# A nanobody interface with a DUF3791 domain-containing protein

The starting design was a nanobody that lay across a helix and a neighbouring strand of a DUF3791 domain-containing protein from *Selenobaculum gbiensis*. All structures were predicted, and every effect was inferred by comparing modelled interfaces rather than measured. Residues are numbered sequentially along each chain, not by an antibody convention.

Target sequence: MADMMDIMKISHHKAQKLMQRWIQRKFIPRQCFYYRYQGMFIGIDNTEGECFVENFKDLRTCLDWCHGIFEISELDEYKRQYRLGDDSIA

Starting design: QVQLVESGGALVQPGGSLRLSCAASGFIFRGAVMRWYRQAPGKEREWVAGMMGAAGVTSYEDSVKGRFTISRDDARNTVYLQMNSLKPEDTAVYYCNVERGKDYWGQGTQVTVSS

In silico complex, binder last:
């Protein structure tokens, strides 16, 4: 398991360098990162060494994606459950 | 099953332009890093350009920077390489690539730049 490590918040500049390193086949750490840009939250998931990048409207969805709570193909179903979960916090 | 199919290679004169296409299937394209490589006769396959998904980050090998542009159409699961100001040294078979546990390649498309 990649681990218990928190998802690392990085600057937009560091994120661009990280992604350019991945494109060039250079090493990047096996973890998930996120940054905020133009009102979106962008996740960079390299926990399995494949370096996926996705954007989200809210931080909770981005962090849950990084933790493997859902796959991007399940986003709509996740949002329905997230909304229901909010209403039933008790 | 991952499948990549390149197209658009042709014979062009120096200074000409060409647009390559790579149709992708068998994986979630939206977030994937797509790369172009090329292989000239007698040389090793070399990286040319790459693009990350939703963030739109691109990177180019120095000799093509300013001349080549990578782009993608997520609705068509297709990545493109627009090649302008072509030179004889751009002659190669061009390959599309994605890494999903291992590297996957298309069969390539031949680009020949000659007078």
């Amino acid at each position: 398991m990649a681990d218990m490590m928190d998802i690392m918040k990085i600057s937009h500049h560091k994120a661009q360098k990280l992604m350019q390193r991945w494109i060039q086949r250079k090493f990047i750490p096996r973890q998930c990162f996120y940054y905020r840009y133009q009102g979106m939250f962008i996740g960079i998931d390299n926990t399995e060494g494949e370096c996926f990048v996705e954007n989200f409207k809210d931080l909770r969805t981005c962090l849950d994606w990084c933790h493997g709570i859902f796959e991007i193909s399940e986003l709509d179903e996740y949002k329905r459950q997230y909304r229901l979960g909010d209403d039933s916090i008790a | 099953q991952v499948q990549l199919v390149e197209s658009g290679g042709a014979l062009v004169q120096p200074g000409g332009s060409l647009r390559l296409s790579c149709a992708a299937s068998g994986f979630i394209f939206r977030g994937a890093v797509m790369r172009w490589y090329r292989q000239a006769p007698g040389k090793e396959r070399e990286w040319v350009a790459g693009m990350m998904g939703a963030a739109g980050v691109t990177s180019y090998e120095d000799s093509v920077k300013g001349r080549f542009t990578i782009s993608r159409d997520d609705a068509r699961n297709t990545v493109y390489l627009q090649m302008n100001s072509l030179k004889p040294e751009d002659t190669a078979v061009y390959y599309c690539n994605v890494e999903r546990g291992k590297d996957y390649w298309g069969q390539g498309t031949q680009v020949t730049v000659s007078s």

Binder V33, W47, M52, A55 and V57 covered a hydrophobic patch formed by M19, W22 and I23 of the target helix, and binder R35 hydrogen-bonded to that helix's backbone. Just beyond it, target R25 was held by hydrogen bonds from binder Y37 and N97 and salt bridges from E99 and D103. Around the strand, binder R30 and R100 paired with target E54 and E50, respectively. Each mutant was built from the current lead, the best design up to that point, and compared with it.

## The helix and the edge of the strand

Replacing S with D at position 59 appeared inconsequential for predicted binding. Like serine, aspartate rested against target I23 and hydrogen-bonded to target Q24, so the charge brought no new partner. Binder R35 lost its packing against target I23, and the starting design remained the lead.

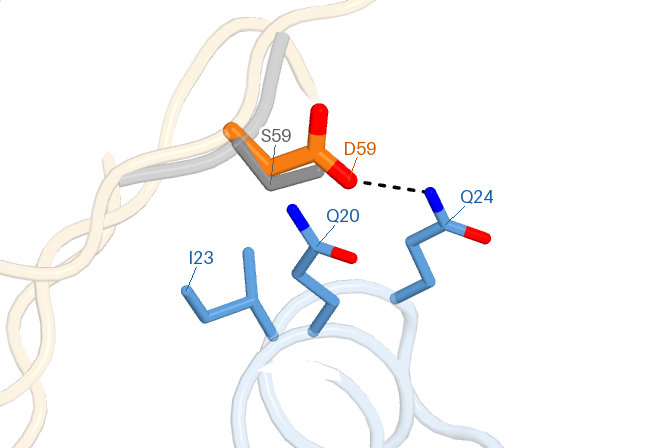
S to D at position 59 near target Q20, I23 and Q24, with the old side chain gray, the new one orange and target residues blue. These views use one predicted model apiece and draw its polar contacts as dashes; the text goes by what most predictions agree on, which may be fewer bonds.

Against the current lead, G to R at position 31 was predicted to give a better binder. The CDR1 glycine had only grazed the target strand, whereas arginine formed a salt bridge with target E54, the likely source of the gain. Packing on target V53 meanwhile passed from binder M52 to A54. R31 was carried forward.

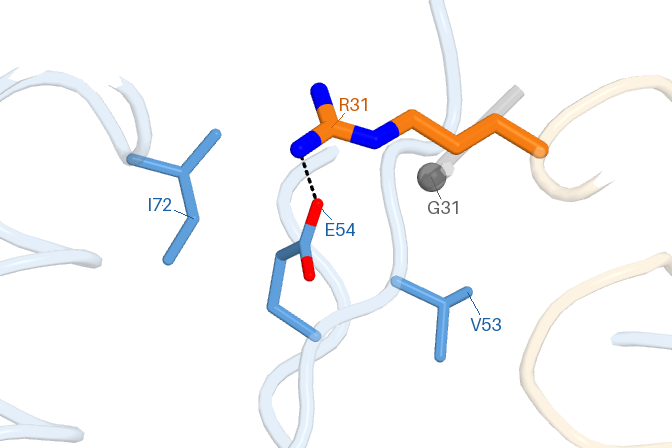
G to R at position 31, with target V53, E54 and I72.

Together, V to L at position 33, R to E at position 35 and T to I at position 58 presumably made the binder far inferior to the current lead. The mutant could not be placed reliably on the target. In the lead, binder V33 had touched target I23, R35 had bonded to the backbone of target W22 and I23, and the T58 backbone had bonded to target Q20. Glutamate might seem a better neighbour for target R25, but it cannot donate arginine's hydrogen bonds. That loss was a plausible cause, though untested alone.

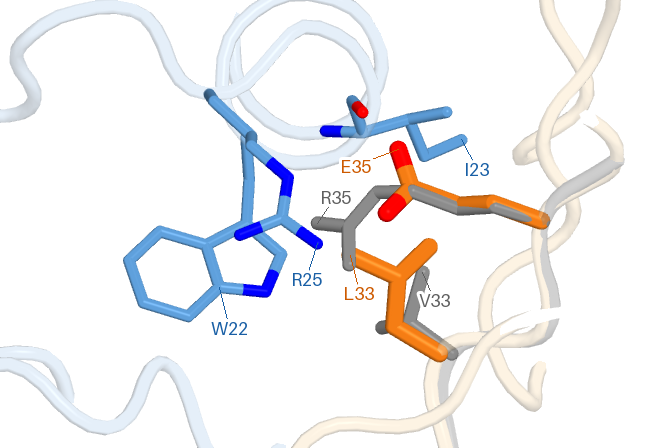
R to E at position 35 and V to L at position 33, overlaid on the earlier design's pose, with target W22, I23 and R25.

With S to D at position 59, now alongside R31, the binder was expected to bind about as tightly as the current lead. Both side chains lay against target Q20 and I23 and hydrogen-bonded to Q24, suggesting that either small polar residue suited this site. Serine stayed.

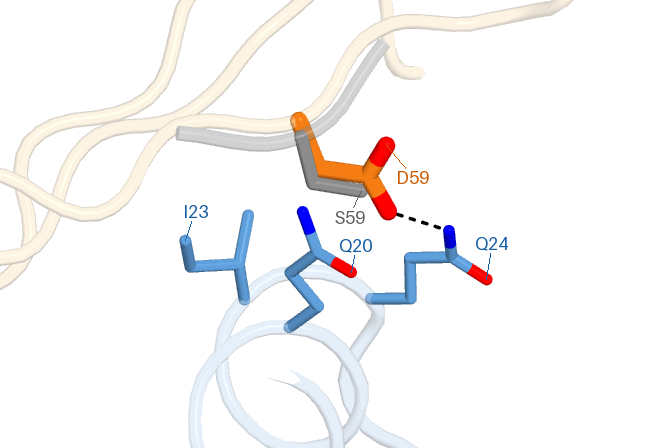
S to D at position 59, with target Q20, I23 and Q24.

## CDR2 and the hydrophobic patch

As a result of M to F at position 52, predicted affinity was neither gained nor lost. The ring kept methionine's contacts with target M19, W22 and I23 and also reached C51 and V53, while binder V33 lost contact with target I23. The extra packing may simply have offset that loss, and the replacement was not kept.

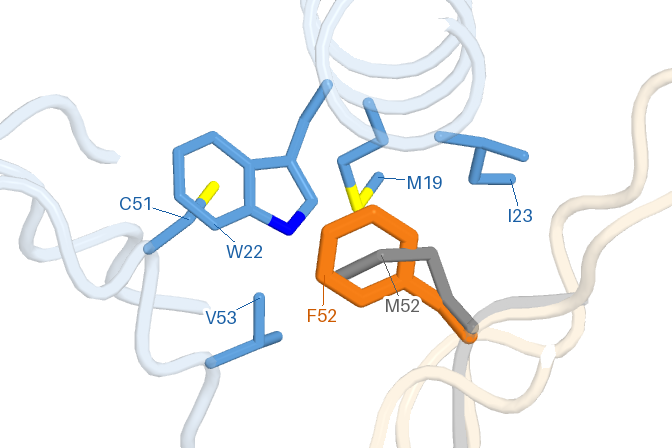
M to F at position 52, with target M19, W22, I23, C51 and V53.

Predicted binding after A to S at position 32 and M to L at position 52 was worse than that of the current lead. Neither residue at position 32 made a lasting target contact. Leucine retained target M19 and I23 but exchanged W22 for V53. Poorer coverage of the tryptophan or an indirect effect of serine on CDR1 could have been responsible.

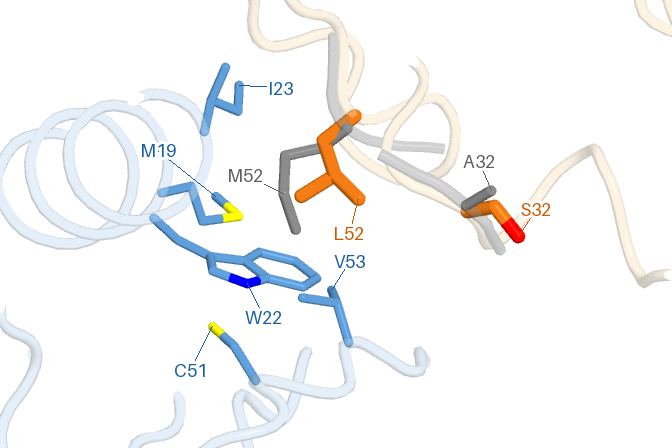
M to L at position 52 and A to S at position 32, with target M19, W22, I23, C51 and V53.

## Target R25 and the flanking loops

Replacing E with Y at position 99 appeared detrimental to predicted binding. In this lead the CDR3 glutamate only brushed target R25. Tyrosine packed against it, but the hydrogen bonds from binder Y37 and N97 to that arginine disappeared, as did the bond from the binder T58 backbone to target Q20. The bulky, uncharged ring probably disturbed a polar network worth more than the added packing.

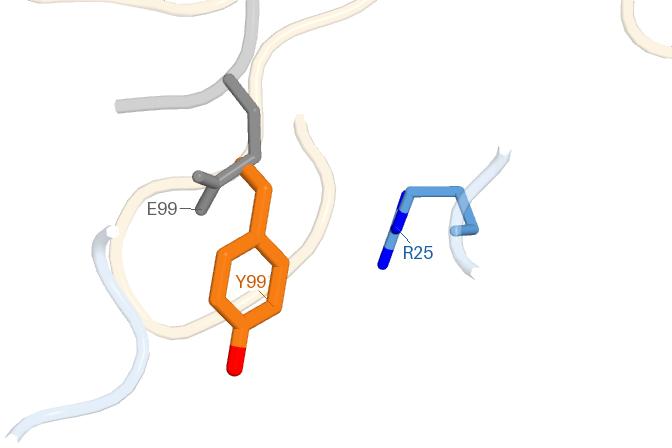
E to Y at position 99, with target R25.

Against the current lead, R to E at position 31, G to R at position 50 and N to R at position 97 were predicted to leave a far poorer binder. No dependable pose emerged. Judging from the lead, binder E31 would face the like charge of target E54, and R97 that of target R25. Binder R50 would add bulk where glycine had just cleared target I23. Any of these could have contributed.

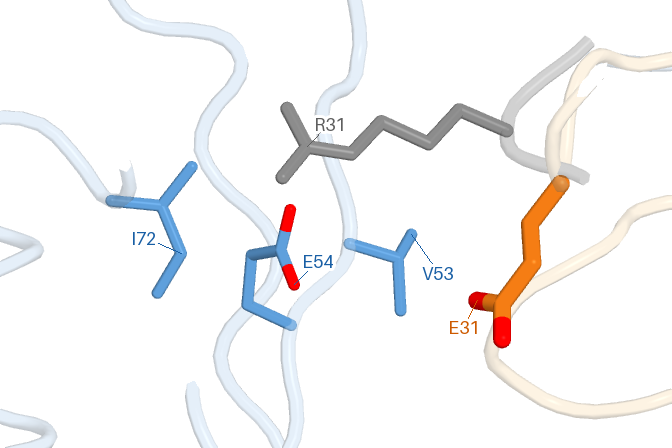
R to E at position 31, overlaid on the earlier design's pose, with target V53, E54 and I72.

The pair R to G at position 31 and A to G at position 32 presumably made the binder superior to the current lead. The salt bridge from position 31 to target E54 gave way to a backbone-to-backbone hydrogen bond with target V53. Binder V57 also gained contact with target Q16, and binder E99 with target W22. This mutant differed from the starting design only by G32, which made no persistent contact, so that glycine probably helped by letting CDR1 settle differently. It became the lead.

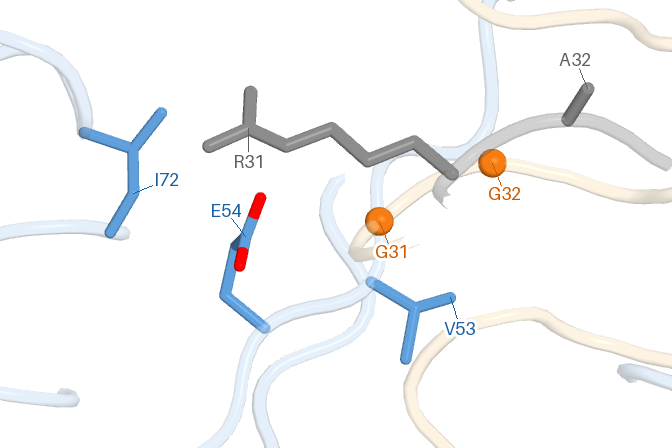
R to G at position 31 and A to G at position 32, with target V53, E54 and I72.

With G to A at position 32, R to S at position 100 and K to R at position 102, the binder was expected to bind far less tightly. Binder R100 had packed on target F52 and formed a salt bridge with target E54, and serine did neither. Positions 32 and 102 stayed clear of the target. The uncovered phenylalanine and the loss of the flexible glycine were both plausible causes.

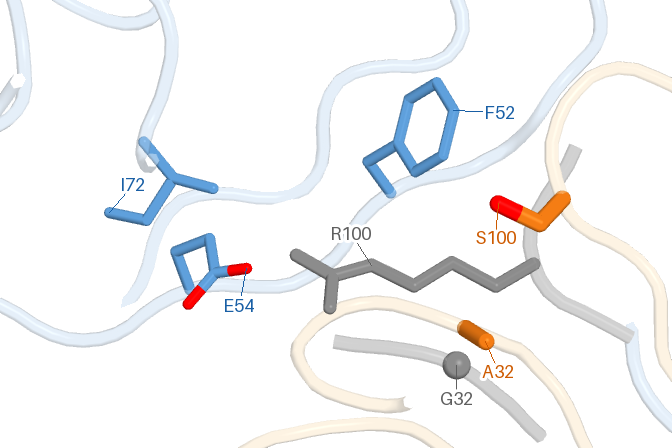
R to S at position 100 and G to A at position 32, with target F52, E54 and I72.

As a result of G to F at position 31 and D to Y at position 103, much predicted affinity was lost. Binder F31 scarcely met target E54 and lacked glycine's backbone bond to target V53. Binder Y103 replaced a salt bridge to target R25 with packing, and N97 and E99 also lost their bonds to that arginine. Binder V33 slipped off target W22. The pattern recalled Y99, although the two replacements were not separated.

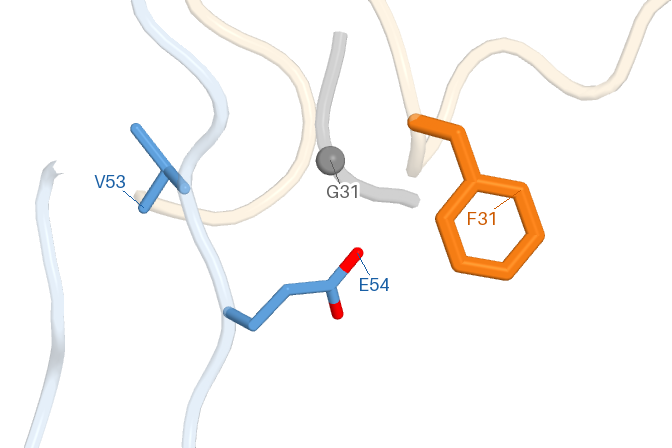
G to F at position 31, with target V53 and E54.

## Between target W22 and the strand

Predicted binding after G to R at position 31, M to W at position 52 and S to D at position 59 was better than that of the current lead. Binder R31 paired with target E54, displacing R30 from that role, and touched target I72. Binder W52 kept methionine's packing, reached target C51 and hydrogen-bonded to the backbone of target M19. Binder E99 gained a hydrogen bond to target W22, while V33 drew away from the helix. D59 reproduced serine's contacts, so R31 and W52 were the likelier contributors. All three were carried forward.

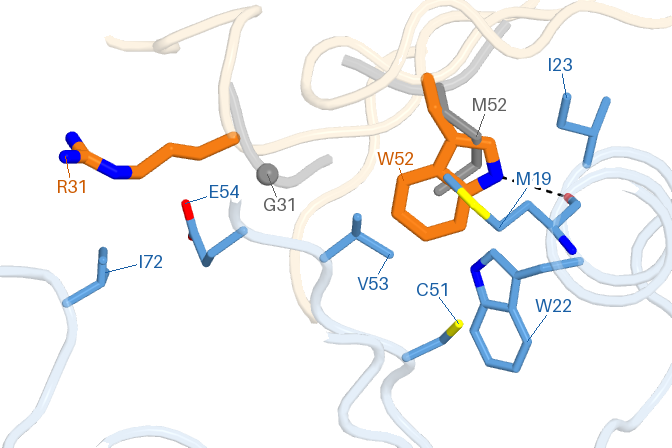
M to W at position 52 and G to R at position 31, with target M19, W22, I23, C51, V53, E54 and I72.

Replacing A with S at position 54 appeared inconsequential for modelled binding. Alanine had packed on target V53 and bonded through its backbone to target N55, whereas serine made only glancing contacts. The contacts did not explain why this cost nothing, and alanine stayed.

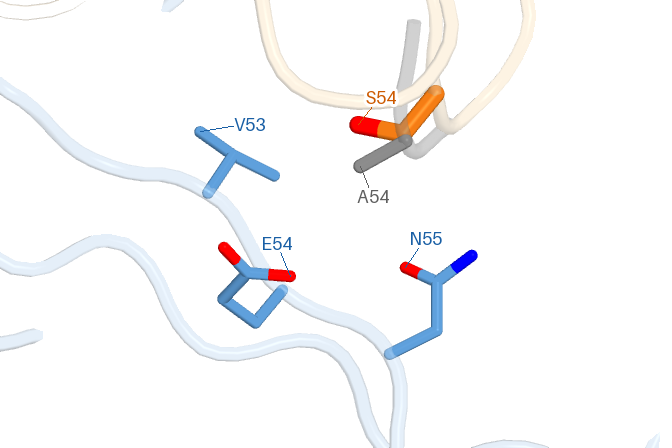
A to S at position 54, with target V53, E54 and N55.

Against the current lead, V to T at position 33, W to V at position 52 and G to A at position 53 were predicted to give a better binder. Binder V33 had hardly reached the helix, but threonine, similar in shape and bearing a hydroxyl, packed on target W22 and hydrogen-bonded to it in place of binder E99. The smaller binder V52 kept target M19, I23 and V53, while binder A53 made no regular contact. Position 52 thus seemed not to need W22 when another residue covered it. All three replacements entered the lead.

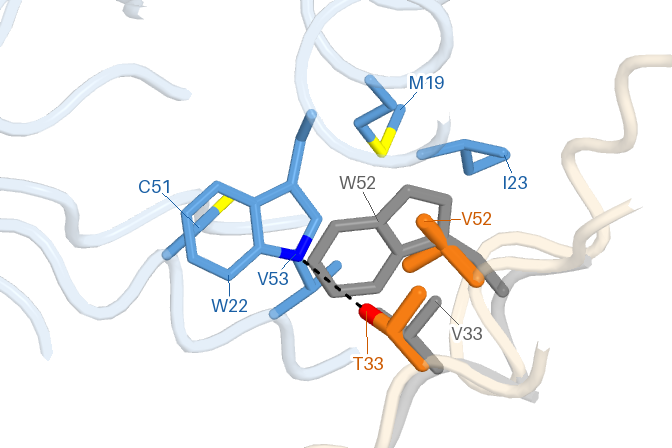
W to V at position 52 and V to T at position 33, with target M19, W22, I23, C51 and V53.

## The strand and the rim of the interface

Replacing G with S at position 101 presumably left the binder on par with the current lead. Both residues merely skimmed target E50 and F52, so the hydroxyl apparently found nothing to do. Glycine stayed.

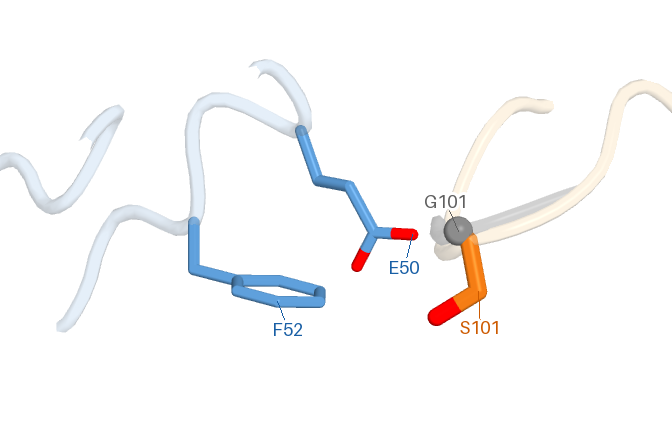
G to S at position 101, with target E50 and F52.

With R to Q at position 31, G to E at position 50 and R to F at position 100, the binder was expected to bind far less tightly. Its position on the target was uncertain. The replacements removed both arginines that had paired with target E54 and put a charge beside the hydrophobic target I23. As with R50, crowding at binder position 50 was a possible but unproven cause.

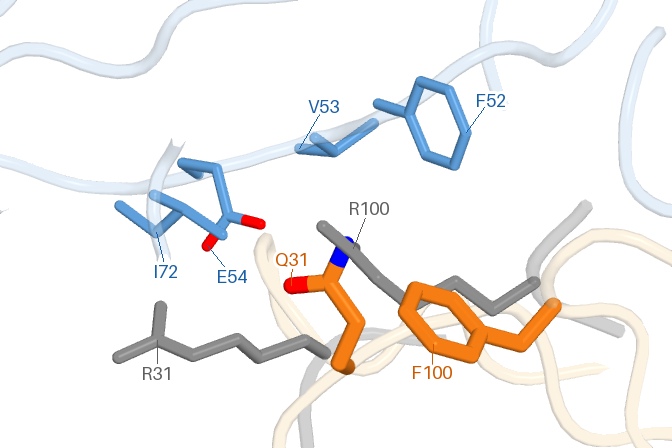
R to Q at position 31 and R to F at position 100, overlaid on the earlier design's pose, with target F52, V53, E54 and I72.

As a result of T to V at position 33 and A to S at position 54, predicted affinity fell sharply. Valine packed on target W22 and I23 but could not hydrogen-bond to the tryptophan, a role that returned to binder E99. Binder S54 traded packing on the strand for a hydrogen bond to the backbone of target V53. Binder R31 also left target I72, and R100 left target F52. Because S54 alone had been neutral in an earlier lead, the missing threonine was the stronger suspect.

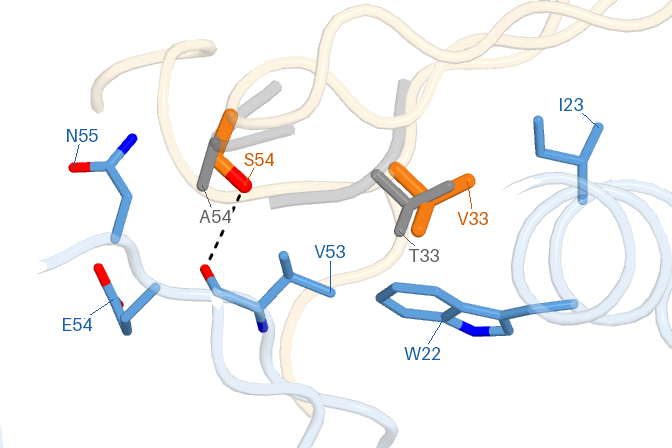
A to S at position 54 and T to V at position 33, with target W22, I23, V53, E54 and N55.

Predicted binding after R to Q at position 31, D to E at position 59 and R to W at position 100 was on par with that of the current lead. Both salt bridges to target E54 vanished, and binder E59 packed on target Q24 without hydrogen-bonding to it, but binder W100 still covered target F52. The salt bridges therefore seemed dispensable here, which cast further suspicion on binder E50 in the earlier Q31 mutant. The lead was unchanged.

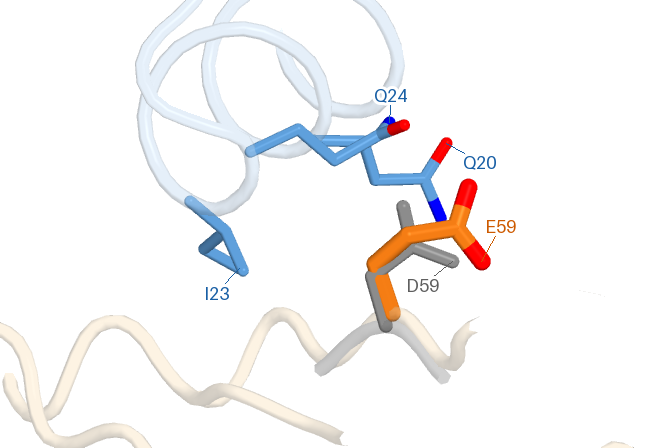
D to E at position 59, with target Q20, I23 and Q24.

## The design and its target

The best design carried R31, G32, T33, V52, A53 and D59. It had a confidently modelled interface and was predicted to bind far better than the starting design.

Final design: QVQLVESGGALVQPGGSLRLSCAASGFIFRRGTMRWYRQAPGKEREWVAGMVAAAGVTDYEDSVKGRFTISRDDARNTVYLQMNSLKPEDTAVYYCNVERGKDYWGQGTQVTVSS

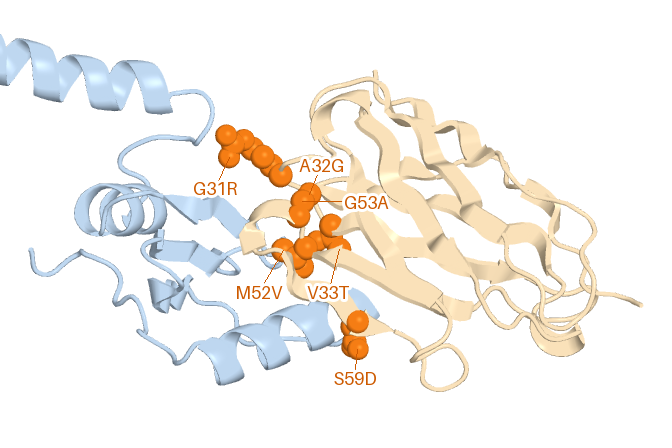
The final complex, with the target pale blue, the binder pale orange and side chains differing from the start as orange spheres.

The predictions favored hydrophobic cover over target M19, I23 and V53, where binder position 52 accepted side chains from valine to tryptophan, depending on its neighbours. Target W22 appeared best served by a small hydrogen-bonding residue, T33, next to a flexible G32. The best design also kept binder R35 against the helix backbone and surrounded target R25 with polar Y37 and N97 and acidic E99 and D103. Along the strand, a large side chain at binder position 100 appeared useful over target F52, while R31 offered a helpful but replaceable partner for target E54. Binder positions 59 and 101 tolerated the modest changes tried.

The predictions argued against tyrosine in place of the acids around target R25. Less certainly, since these were tested only in combination, they disfavored charge reversal at binder positions 31 and 35, arginine at 97, serine at 100, and a large charged residue in place of G50.